Design review of a minibinder against bacterial uracil phosphoribosyltransferase

Target sequence: MTQLQVVDHPLIADAIRQLRDERTPNADFLRLAGEITRYLAYEAFRTVPVVQTTVDTPVMKNAPAVRVEREYLIVPILRAGLGMSPAVQAVLPRHRVCLMGLRRNEETLQPDLYLDGLPERLDGVSVVICDPMLATGGSLIAAIELLKSRGAADITALVLIASQPGVDVVSAAHPDVRIAAAALDPILNDVGYITPGLGDAGDRLFGPPAR

Starting binder sequence, 94 residues: GVSAAFGGFKSREELLEEVMQLLREFFRLNPNSYVNLKLPIYDEDDGEPIGPFEFEFEFNADDPDDREEAIDELLDEFEEEYDEFFDEFERERR

This is the structural model for those sequences.
């Protein structure tokens, strides 16, 4: 099945080990998340369309060349997705960034949209979702459904760690969405955390470590 | 407070603090950016939408040494417009 791509590379695995390590401070966590995300984006966009063109080099006029012209909308899911989106911006030559804030409602256990940075219409727009943790799949499904409701059809999600249950749920609901992950963990714990996981990615990225 | 639902946060102050923290991290990572965002706000009594509160910005901090001050100034503007939105809302309801 091509919806899930786990990018299996020893350098990614080594970086993932460091993200999992509870002792890794926020600055290193952010740096490593960005490094992993560059690999994910590089692999996920292997098939990006190109346009044939030319370029003048210092020794040749009209040398054959290619150009990537497709513009991507990069959608970090707040707050943790902010740790990934700069790396995607560095990889994709043409992009815009639009924020999406989702927060689990403690009574309904469903995601509430608290920040909407999306354009009203996304017809013909290619979208890249950044969310470091695909746990239960609820947040990612909510993000995908909002994007589709505005007309998006070409959606890729970049994830640092995915759970098998979360992938199953998202793939069943949205088989047309591609997921690229740096690691796939087998289970969720009793409170819905990816296990072995790495804890709360937002806290690891932006909050100071607990004493 | 305002009789409104704040996207799952307990108060308009908690929503403001969360969003300001998010925007600070965003501006640090995206020093040359344009963003238009909306915060959906709902009337707590009947669930009907009020707002949304909208904020549009173009942030350009070419000099990294000045970036934090520029962020502080933009977030001060954000907070002022946020508070004014709720002041206007409260006035219109009374």
């Amino acid at each position: 099945m091509t919806q899930l791509q786990v990018v299996d590379h020893p350098l990614i695995a080594d970086a993932i080990r460091q993200l999992r390590d509870e002792r890794t401070p926020n600055a290193d966590f952010l740096r490593l998340a960005g490094e992993i995300t560059r690999y994910l984006a590089y692999e996920a966009f292997r098939t990006v369309p190109v346009v044939q063109t030319t370029v003048d080099t210092p020794v040749m006029k009209n040398a054959p060349a290619v150009r990537v012209e497709r513009e991507y909308l990069i959608v970090p899911i707040l707050r943790a997705g902010l740790g990934m989106s700069p790396a995607v911006q560095a990889v994709l030559p043409r992009h815009r960034v639009c924020l999406m804030g989702l927060r689990r409602n403690e009574e309904t256990l469903q995601p509430d949209l608290y920040l909407d940075g999306l354009p009203e219409r996304l017809d013909g727009v290619s979208v890249v979702i950044c969310d470091p943790m695909l746990a239960t799949g609820g947040s990612l499904i909510a993000a995908i459904e909002l994007l589709k409701s505005r007309g998006a059809a070409d959606i890729t999600a970049l994830v640092l760690i995915a759970s098998q249950p979360g992938v199953d749920v998202v793939s069943a609901a949205h088989p047309d969405v591609r997921i690229a992950a740096a690691a796939l963990d087998p289970i969720l714990n009793d409170v819905g955390y990816i296990t072995p996981g790495l804890g709360d990615a937002g806290d690891r990225l932006f909050g100071p470590p607990a004493r | 407070g305002v009789s409104a639902a704040f996207g799952g946060f307990k108060s308009r102050e908690e929503l403001l603090e969360e969003v300001m923290q998010l925007l600070r991290e965003f501006f640090r990572l995206n020093p040359n950016s344009y963003v238009n965002l909306k915060l959906p706000i709902y009337d707590e009594d009947d669930g009907e939408p009020i707002g949304p509160f909208e904020f549009e910005f173009e942030f350009n901090a070419d000099d990294p040494d000045d970036r934090e001050e520029a962020i502080d100034e933009l977030l001060d503007e954000f907070e002022e417009e946020y508070d004014e939105f709720f002041d206007e809302f409260e006035r219109e309801r009374r």

The site combines helices of the target, carrying R79, L82, P86, Q89 and F206, with strands carrying V97, L99, R103 and D112 through D116. The binder's first helix lies across it. Binder L15, V19 and L22 gather around target Y114, with L22 also reaching L78 and R79. Further along, binder E25 rests on target F206, F26 on L82 and L99, and L29 on L82 and P86, while binder N30 hydrogen bonds to Q89.

Ahead of this helix, binder F9 lies against target R103 and Y114, and the G8 backbone hydrogen bonds to R103. After it comes a binder strand whose L37 and L39 flank target L115. Between them, binder K38 pairs backbone to backbone with target D116 and forms a salt bridge with E120, and binder P40 then touches Y114.

Every structure here, and every gain, loss or tie, comes from calculation and has not been measured. Each mutant is made from the working design, the best so far, and compared with it.

The mutant with L15Q, L22Y, E25D and K38D has much weaker predicted binding and no reliable bound structure. It puts a polar group and a larger ring in place of two leucines that meet target Y114, and shortens the side chain on target F206. It also replaces the lysine paired with target E120 by an acid, which could repel it. Any of these might contribute.

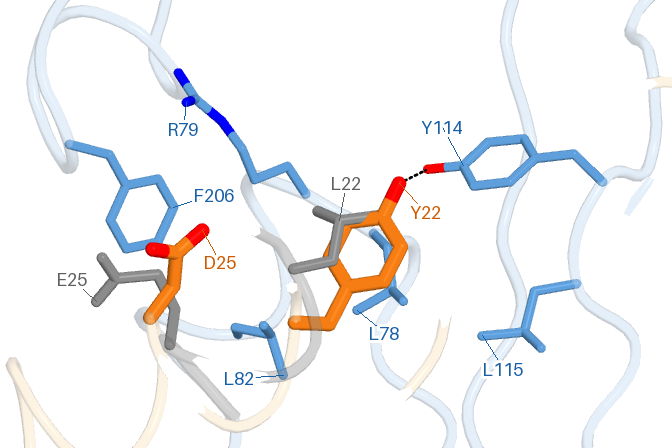
Binder edits L22Y and E25D near target L78, R79, L82, Y114, L115 and F206, with old side chains in gray, new ones in orange and target residues in blue. The close-ups each come from a single predicted structure, whose polar contacts are dashed; the discussion ignores those that don't recur across predictions.

L29M with L39K is disfavored by the calculation. Methionine keeps the leucine's contacts with target L82 and P86, but K39 leaves L115 for Y114. Elsewhere, binder G8 loses its hydrogen bond to target R103, E25 comes off F206, and P40 comes off Y114. Trading nonpolar cover on L115 for a charged side chain is a plausible cause, though neither edit is tested alone.

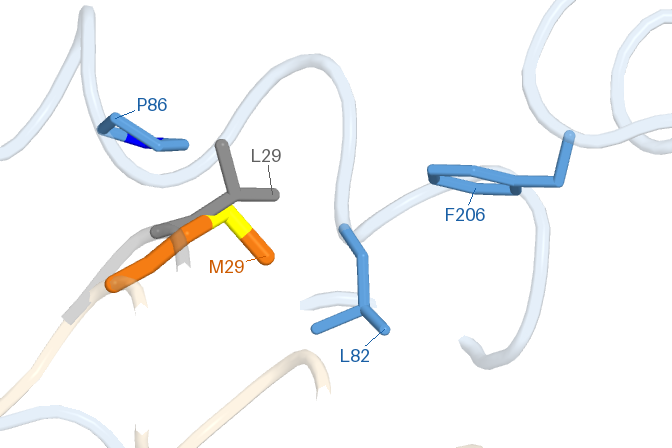
Binder edit L29M with target L82, P86 and F206.

F9W alone makes predicted binding much weaker, and the model no longer places the binder with confidence. The original phenylalanine sits in a loop against target R103 and Y114. Tryptophan is aromatic too, so the likely problem is that its larger ring system does not fit the same space.

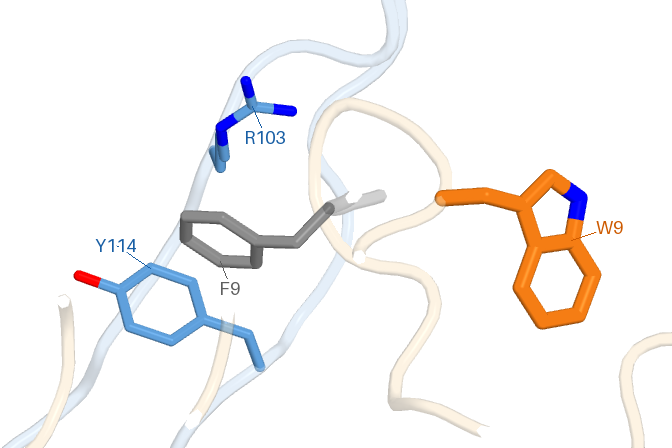
Binder edit F9W with target R103 and Y114, the mutant laid onto the earlier design's pose.

The combination E18R, V19T, N36S and K38F is strongly disfavored and yields no dependable complex. Binder E18 only grazes target Y114, as N36 does D116 and G117. The other edits alter firmer contacts: threonine brings a hydroxyl to where valine meets Y114, and phenylalanine cannot form the lysine's salt bridge with target E120. Those two are the more natural suspects.

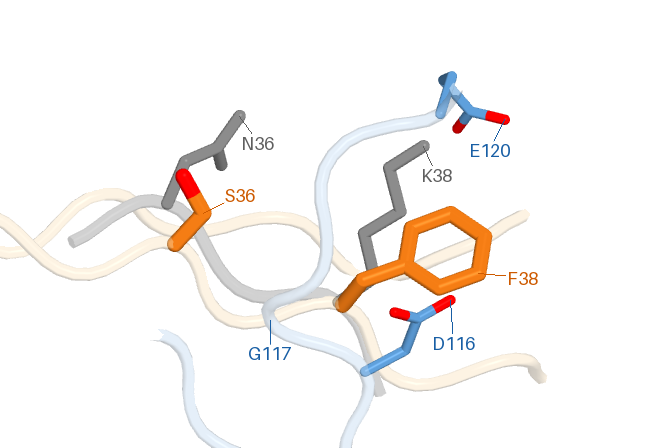
Binder edits K38F and N36S with target D116, G117 and E120, the mutant laid onto the earlier design's pose.

With F9D, N36S, K38H and L39V, predicted binding is far weaker and the binder's position is uncertain. Aspartate removes the ring against target R103 and Y114, and valine offers less reach toward L115. Histidine, shorter than lysine and mostly uncharged, is probably a poor partner for target E120. Both the binder's loop and its strand change, so the loss cannot be located.

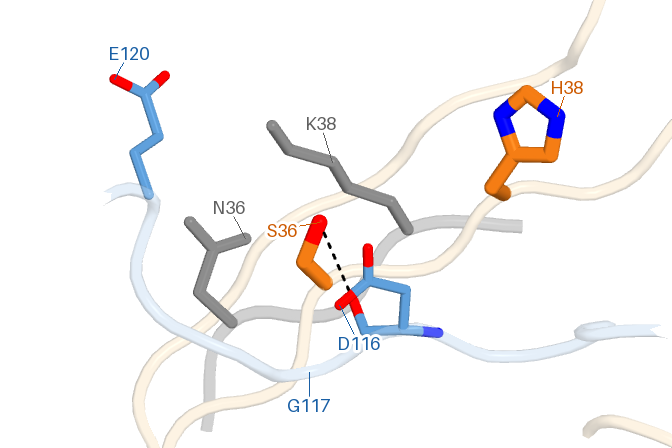
Binder edits K38H and N36S with target D116, G117 and E120.

The calculation strongly disfavors K38Y, for which it finds no convincing bound arrangement. This single edit shows that a change at binder position 38 is enough to undo the modelled interface. Tyrosine could in principle keep the backbone pairing with target D116, which suggests that the lysine side chain itself matters, through its charge and flexibility beside acidic D116 and E120.

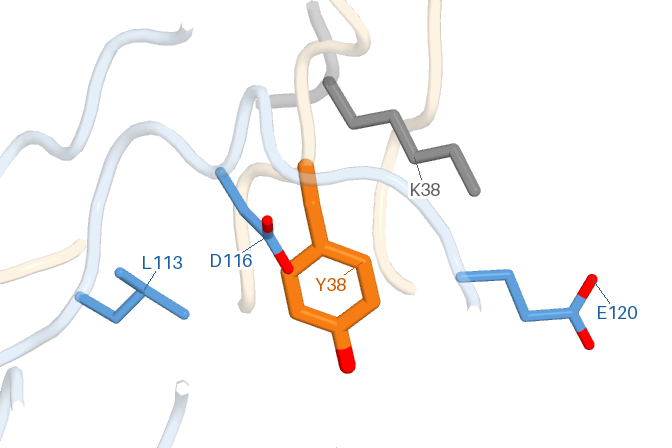
Binder edit K38Y with target L113, D116 and E120.

G7D and L29R together give much weaker predicted binding, without a trustworthy structure. Binder G7 only brushes target R103, D112 and Y114, but aspartate would restrict the loop and bring an acid near D112. Arginine at 29 would set a charge against nonpolar target L82 and P86. Either could be responsible.

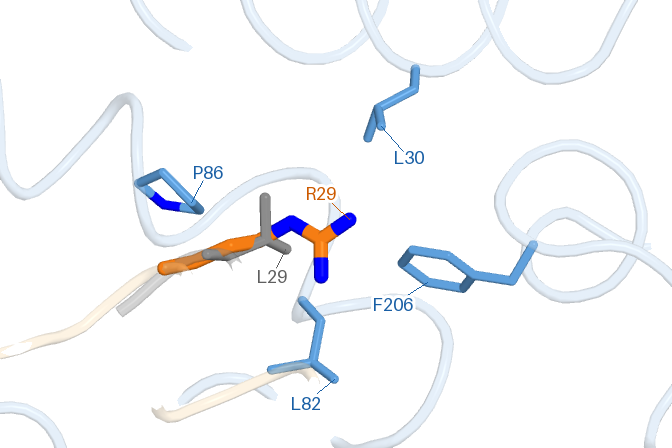
Binder edit L29R with target L30, L82, P86 and F206.

Predicted binding is weaker for K38R. Arginine keeps the backbone pairing with target D116 and lies against that residue, but its salt bridge goes to D116 in place of E120. It also comes close to the like charge of target R150, and binder G8 loses its hydrogen bond to R103. Positive charge seems to help preserve the complex, while the length and shape of lysine appear to place that charge better.

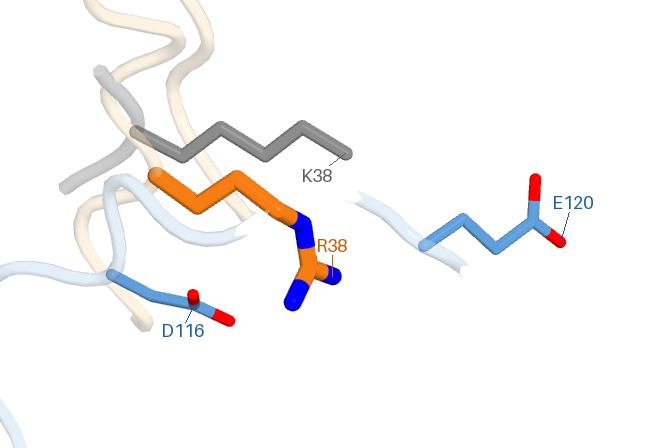
Binder edit K38R with target D116 and E120.

F6Y with L29V is strongly favored by the calculation and becomes the working design. Binder position 6 has no lasting contact with the target as either residue. Valine at 29 keeps target P86 but gives up L82, and binder E25 slips off F206. These contacts do not explain the gain, and it cannot be assigned to one edit.

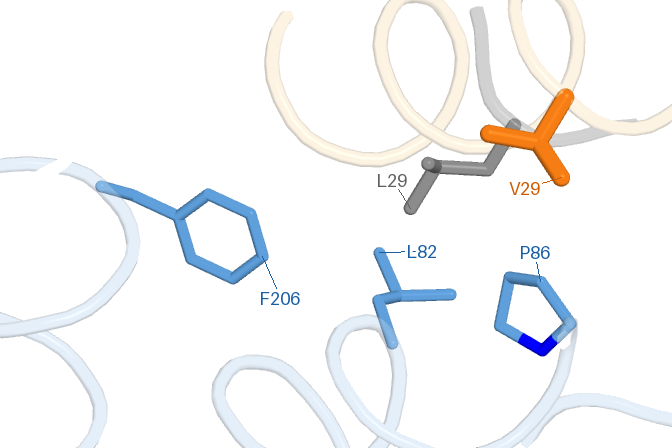
Binder edit L29V with target L82, P86 and F206.

For F9L, E25Q, F26V and L37M, predicted binding is much weaker and no bound position is well supported. Two rings disappear, binder F9 from target R103 and Y114, and binder F26 from the nonpolar patch of L82, V97 and L99. The smaller replacements may leave both spots underfilled. The other edits alter a faint contact with target L82 and the cover on L115, and their share is unknown.

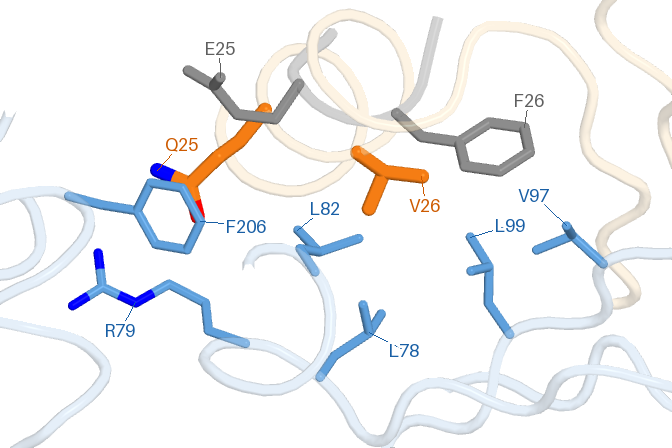
Binder edits F26V and E25Q with target L78, R79, L82, V97, L99 and F206.

L22E gives stronger predicted binding and is carried into the working design. Glutamate keeps the leucine's contacts with target L78, R79 and Y114 and adds a hydrogen bond to Y114, while binder E25 returns to F206. The likely explanation is that its carbon stem still fills the space while its tip finds a polar partner. The positive charge of target R79 may also suit an acid, although no salt bridge is seen.

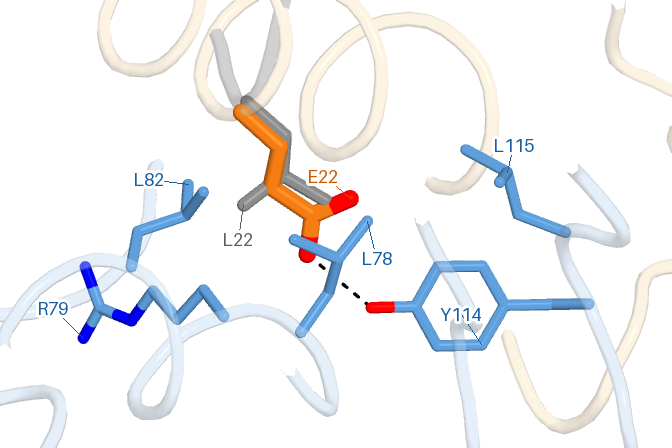
Binder edit L22E with target L78, R79, L82, Y114 and L115.

The mutant carrying V2I, S3K, R12P and V29L is disfavored. Leucine at 29 touches target L82 and F206 where valine touched P86, and binder G8 gains a backbone hydrogen bond to target D112. Binder positions 2 and 12 stay clear of the target, and position 3 loses a marginal contact with target N105. The contacts offer no clear reason for the decline.

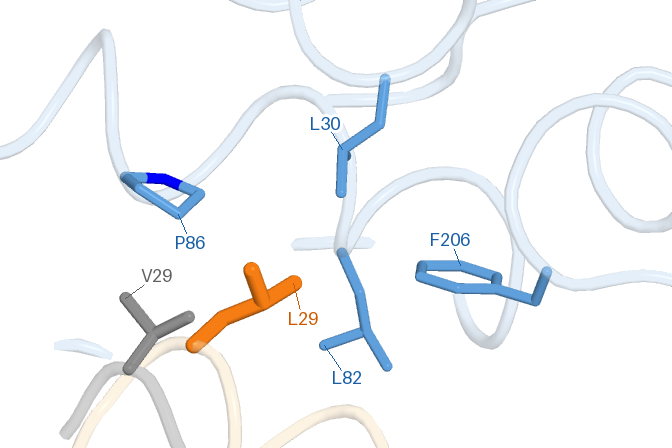
Binder edit V29L with target L30, L82, P86 and F206.

V2I, E22R, E25T and F26W make predicted binding far weaker, leaving the complex poorly defined. Arginine replaces the glutamate that hydrogen bonds to target Y114 and would bring a positive charge next to R79. Tryptophan may crowd the patch of target L82, V97 and L99, and threonine has less reach toward F206. Binder position 2 lies off the interface, so the helix edits are likelier causes.

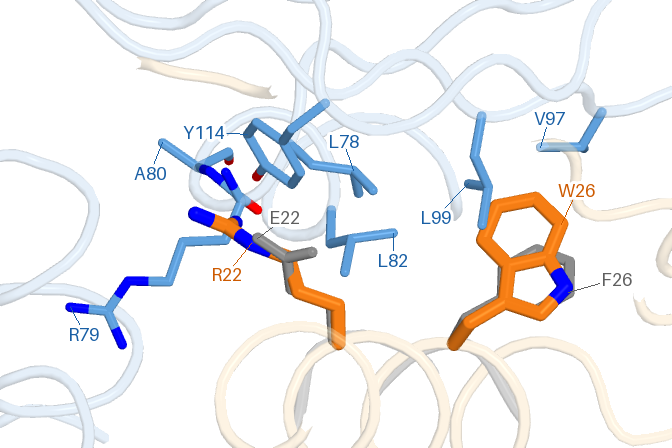
Binder edits E22R and F26W with target L78, R79, A80, L82, V97, L99 and Y114, the mutant laid onto the earlier design's pose.

G8L, N30E, L37Y and P40N are heavily disfavored as a set, and no credible complex emerges. Each alters a contact: the glycine whose backbone meets target R103, the asparagine bonded to Q89, the leucine on L115, and the proline on L113 and Y114. Replacing glycine and proline may also reshape the binder's loops, but the effects cannot be separated.

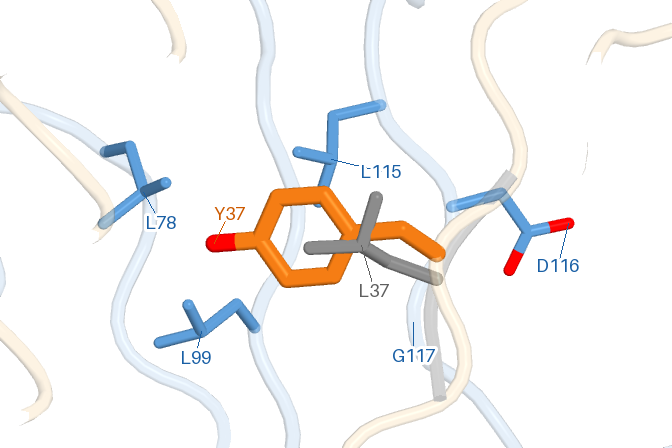
Binder edit L37Y with target L78, L99, L115, D116 and G117.

E17D with F26Y leaves predicted binding about the same, and the working design stays as it is. Tyrosine covers target L82, V97 and L99 just as phenylalanine does, suggesting that the patch accepts a six-membered ring with or without a hydroxyl. Aspartate at 17 loses only glancing contacts with target A210 and R211.

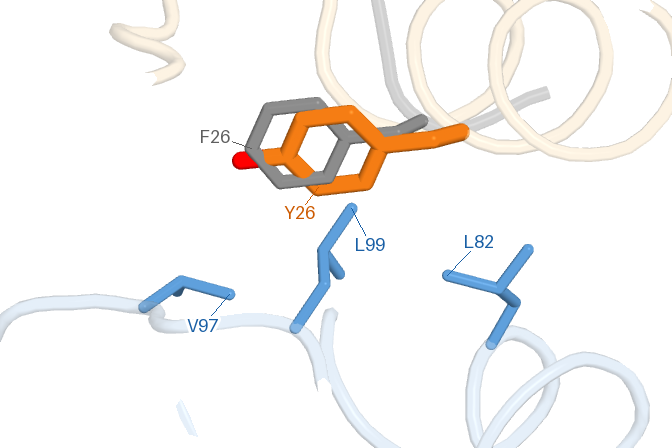
Binder edit F26Y with target L82, V97 and L99.

Predicted binding weakens with E25N and L37P. Asparagine still meets target F206, proline still meets L115, and binder G8 gains a backbone hydrogen bond to D112, so the contacts do not account for the result. Proline lacks a backbone NH and generally suits strands poorly, so it may strain the segment next to binder K38.

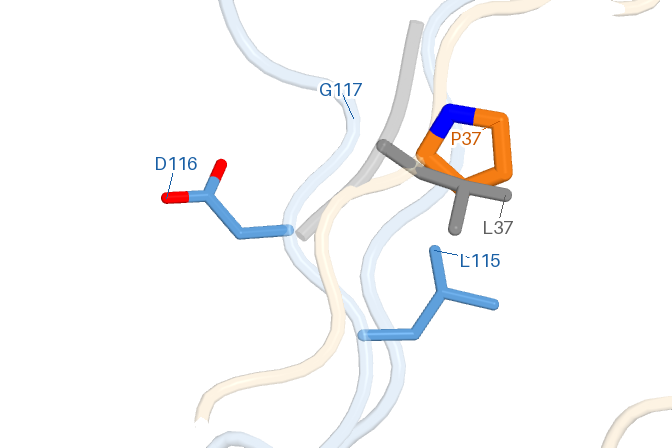
Binder edit L37P with target L115, D116 and G117.

E25I, V29L, V35I and L37I are favored by the calculation, and all four enter the working design. Binder I25 touches target L82 as well as F206, and L29 spans L82, P86 and F206. On the binder's strand, I35 reaches target L99, which valine did not, and I37 keeps L115, while P40 loses L113. Broader nonpolar cover is the probable reason for the gain. V29L also appears in a disfavored mutant, so its value may depend on its neighbors, and no edit here earns the credit alone.

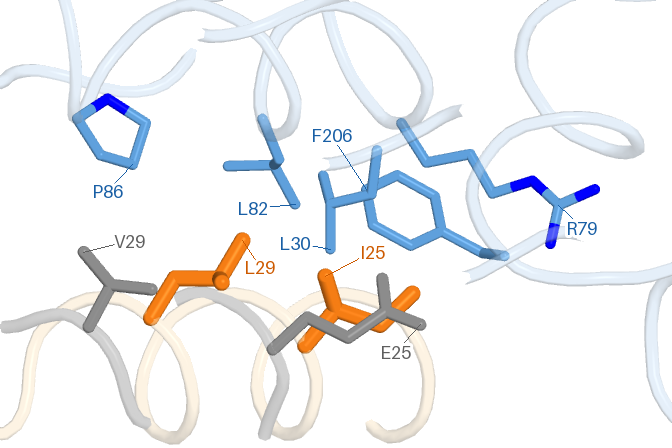
Binder edits V29L and E25I with target L30, R79, L82, P86 and F206.

R12P, N32K, Y34I and D66L bring essentially no change in predicted binding and are not kept. None of these binder positions holds a contact with the target before or after, which fits the neutral result.

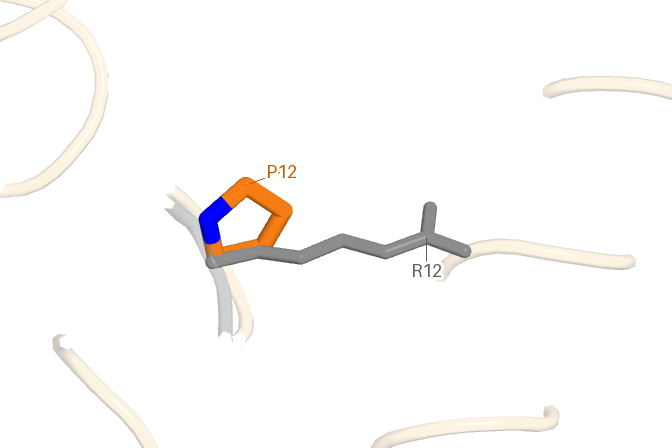
Binder edit R12P, with no target residue close enough to be drawn.

The best design overall carries F6Y, L22E, E25I, V35I and L37I, with position 29 back at its original leucine. Its predicted binding is much stronger than that of the start, and its interface is modelled with confidence.

Final binder sequence: GVSAAYGGFKSREELLEEVMQELRIFFRLNPNSYINIKLPIYDEDDGEPIGPFEFEFEFNADDPDDREEAIDELLDEFEEEYDEFFDEFERERR

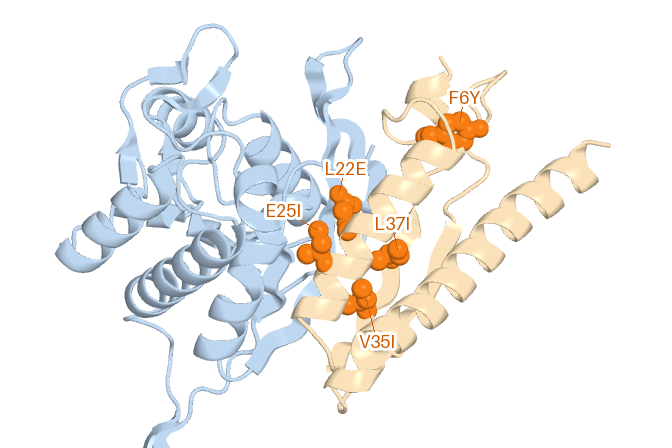
The whole final complex, with the target in pale blue, the binder in pale orange and the side chains that differ from the start as orange spheres.

The predictions favor a binder that surrounds target Y114, using F9, L15, V19 and P40 for nonpolar contact and glutamate at 22 for contact plus a hydrogen bond. On target L82, P86, L99 and F206, they favor aliphatic side chains at binder positions 25, 29 and 35, with phenylalanine or tyrosine at 26. Both valine and leucine at 29 appear in favored designs. Target L115 is best covered by nonpolar residues at binder 37 and 39, on either side of the backbone pairing between binder K38 and target D116. Lysine is preferred to every replacement tried at 38, although its salt bridge to target E120 is not seen in the final model. The hydrogen bonds from binder G8 to target R103 and from binder N30 to target Q89 remain, and binder Y6 is retained with its role unexplained.

The clearest things to avoid, from single edits, are tryptophan at binder position 9 and tyrosine or arginine at 38. Less certainly, because the evidence comes from combined edits, the predictions disfavor positive charge at 22, 29 or 39, a much smaller or larger side chain at 26, and proline at 37.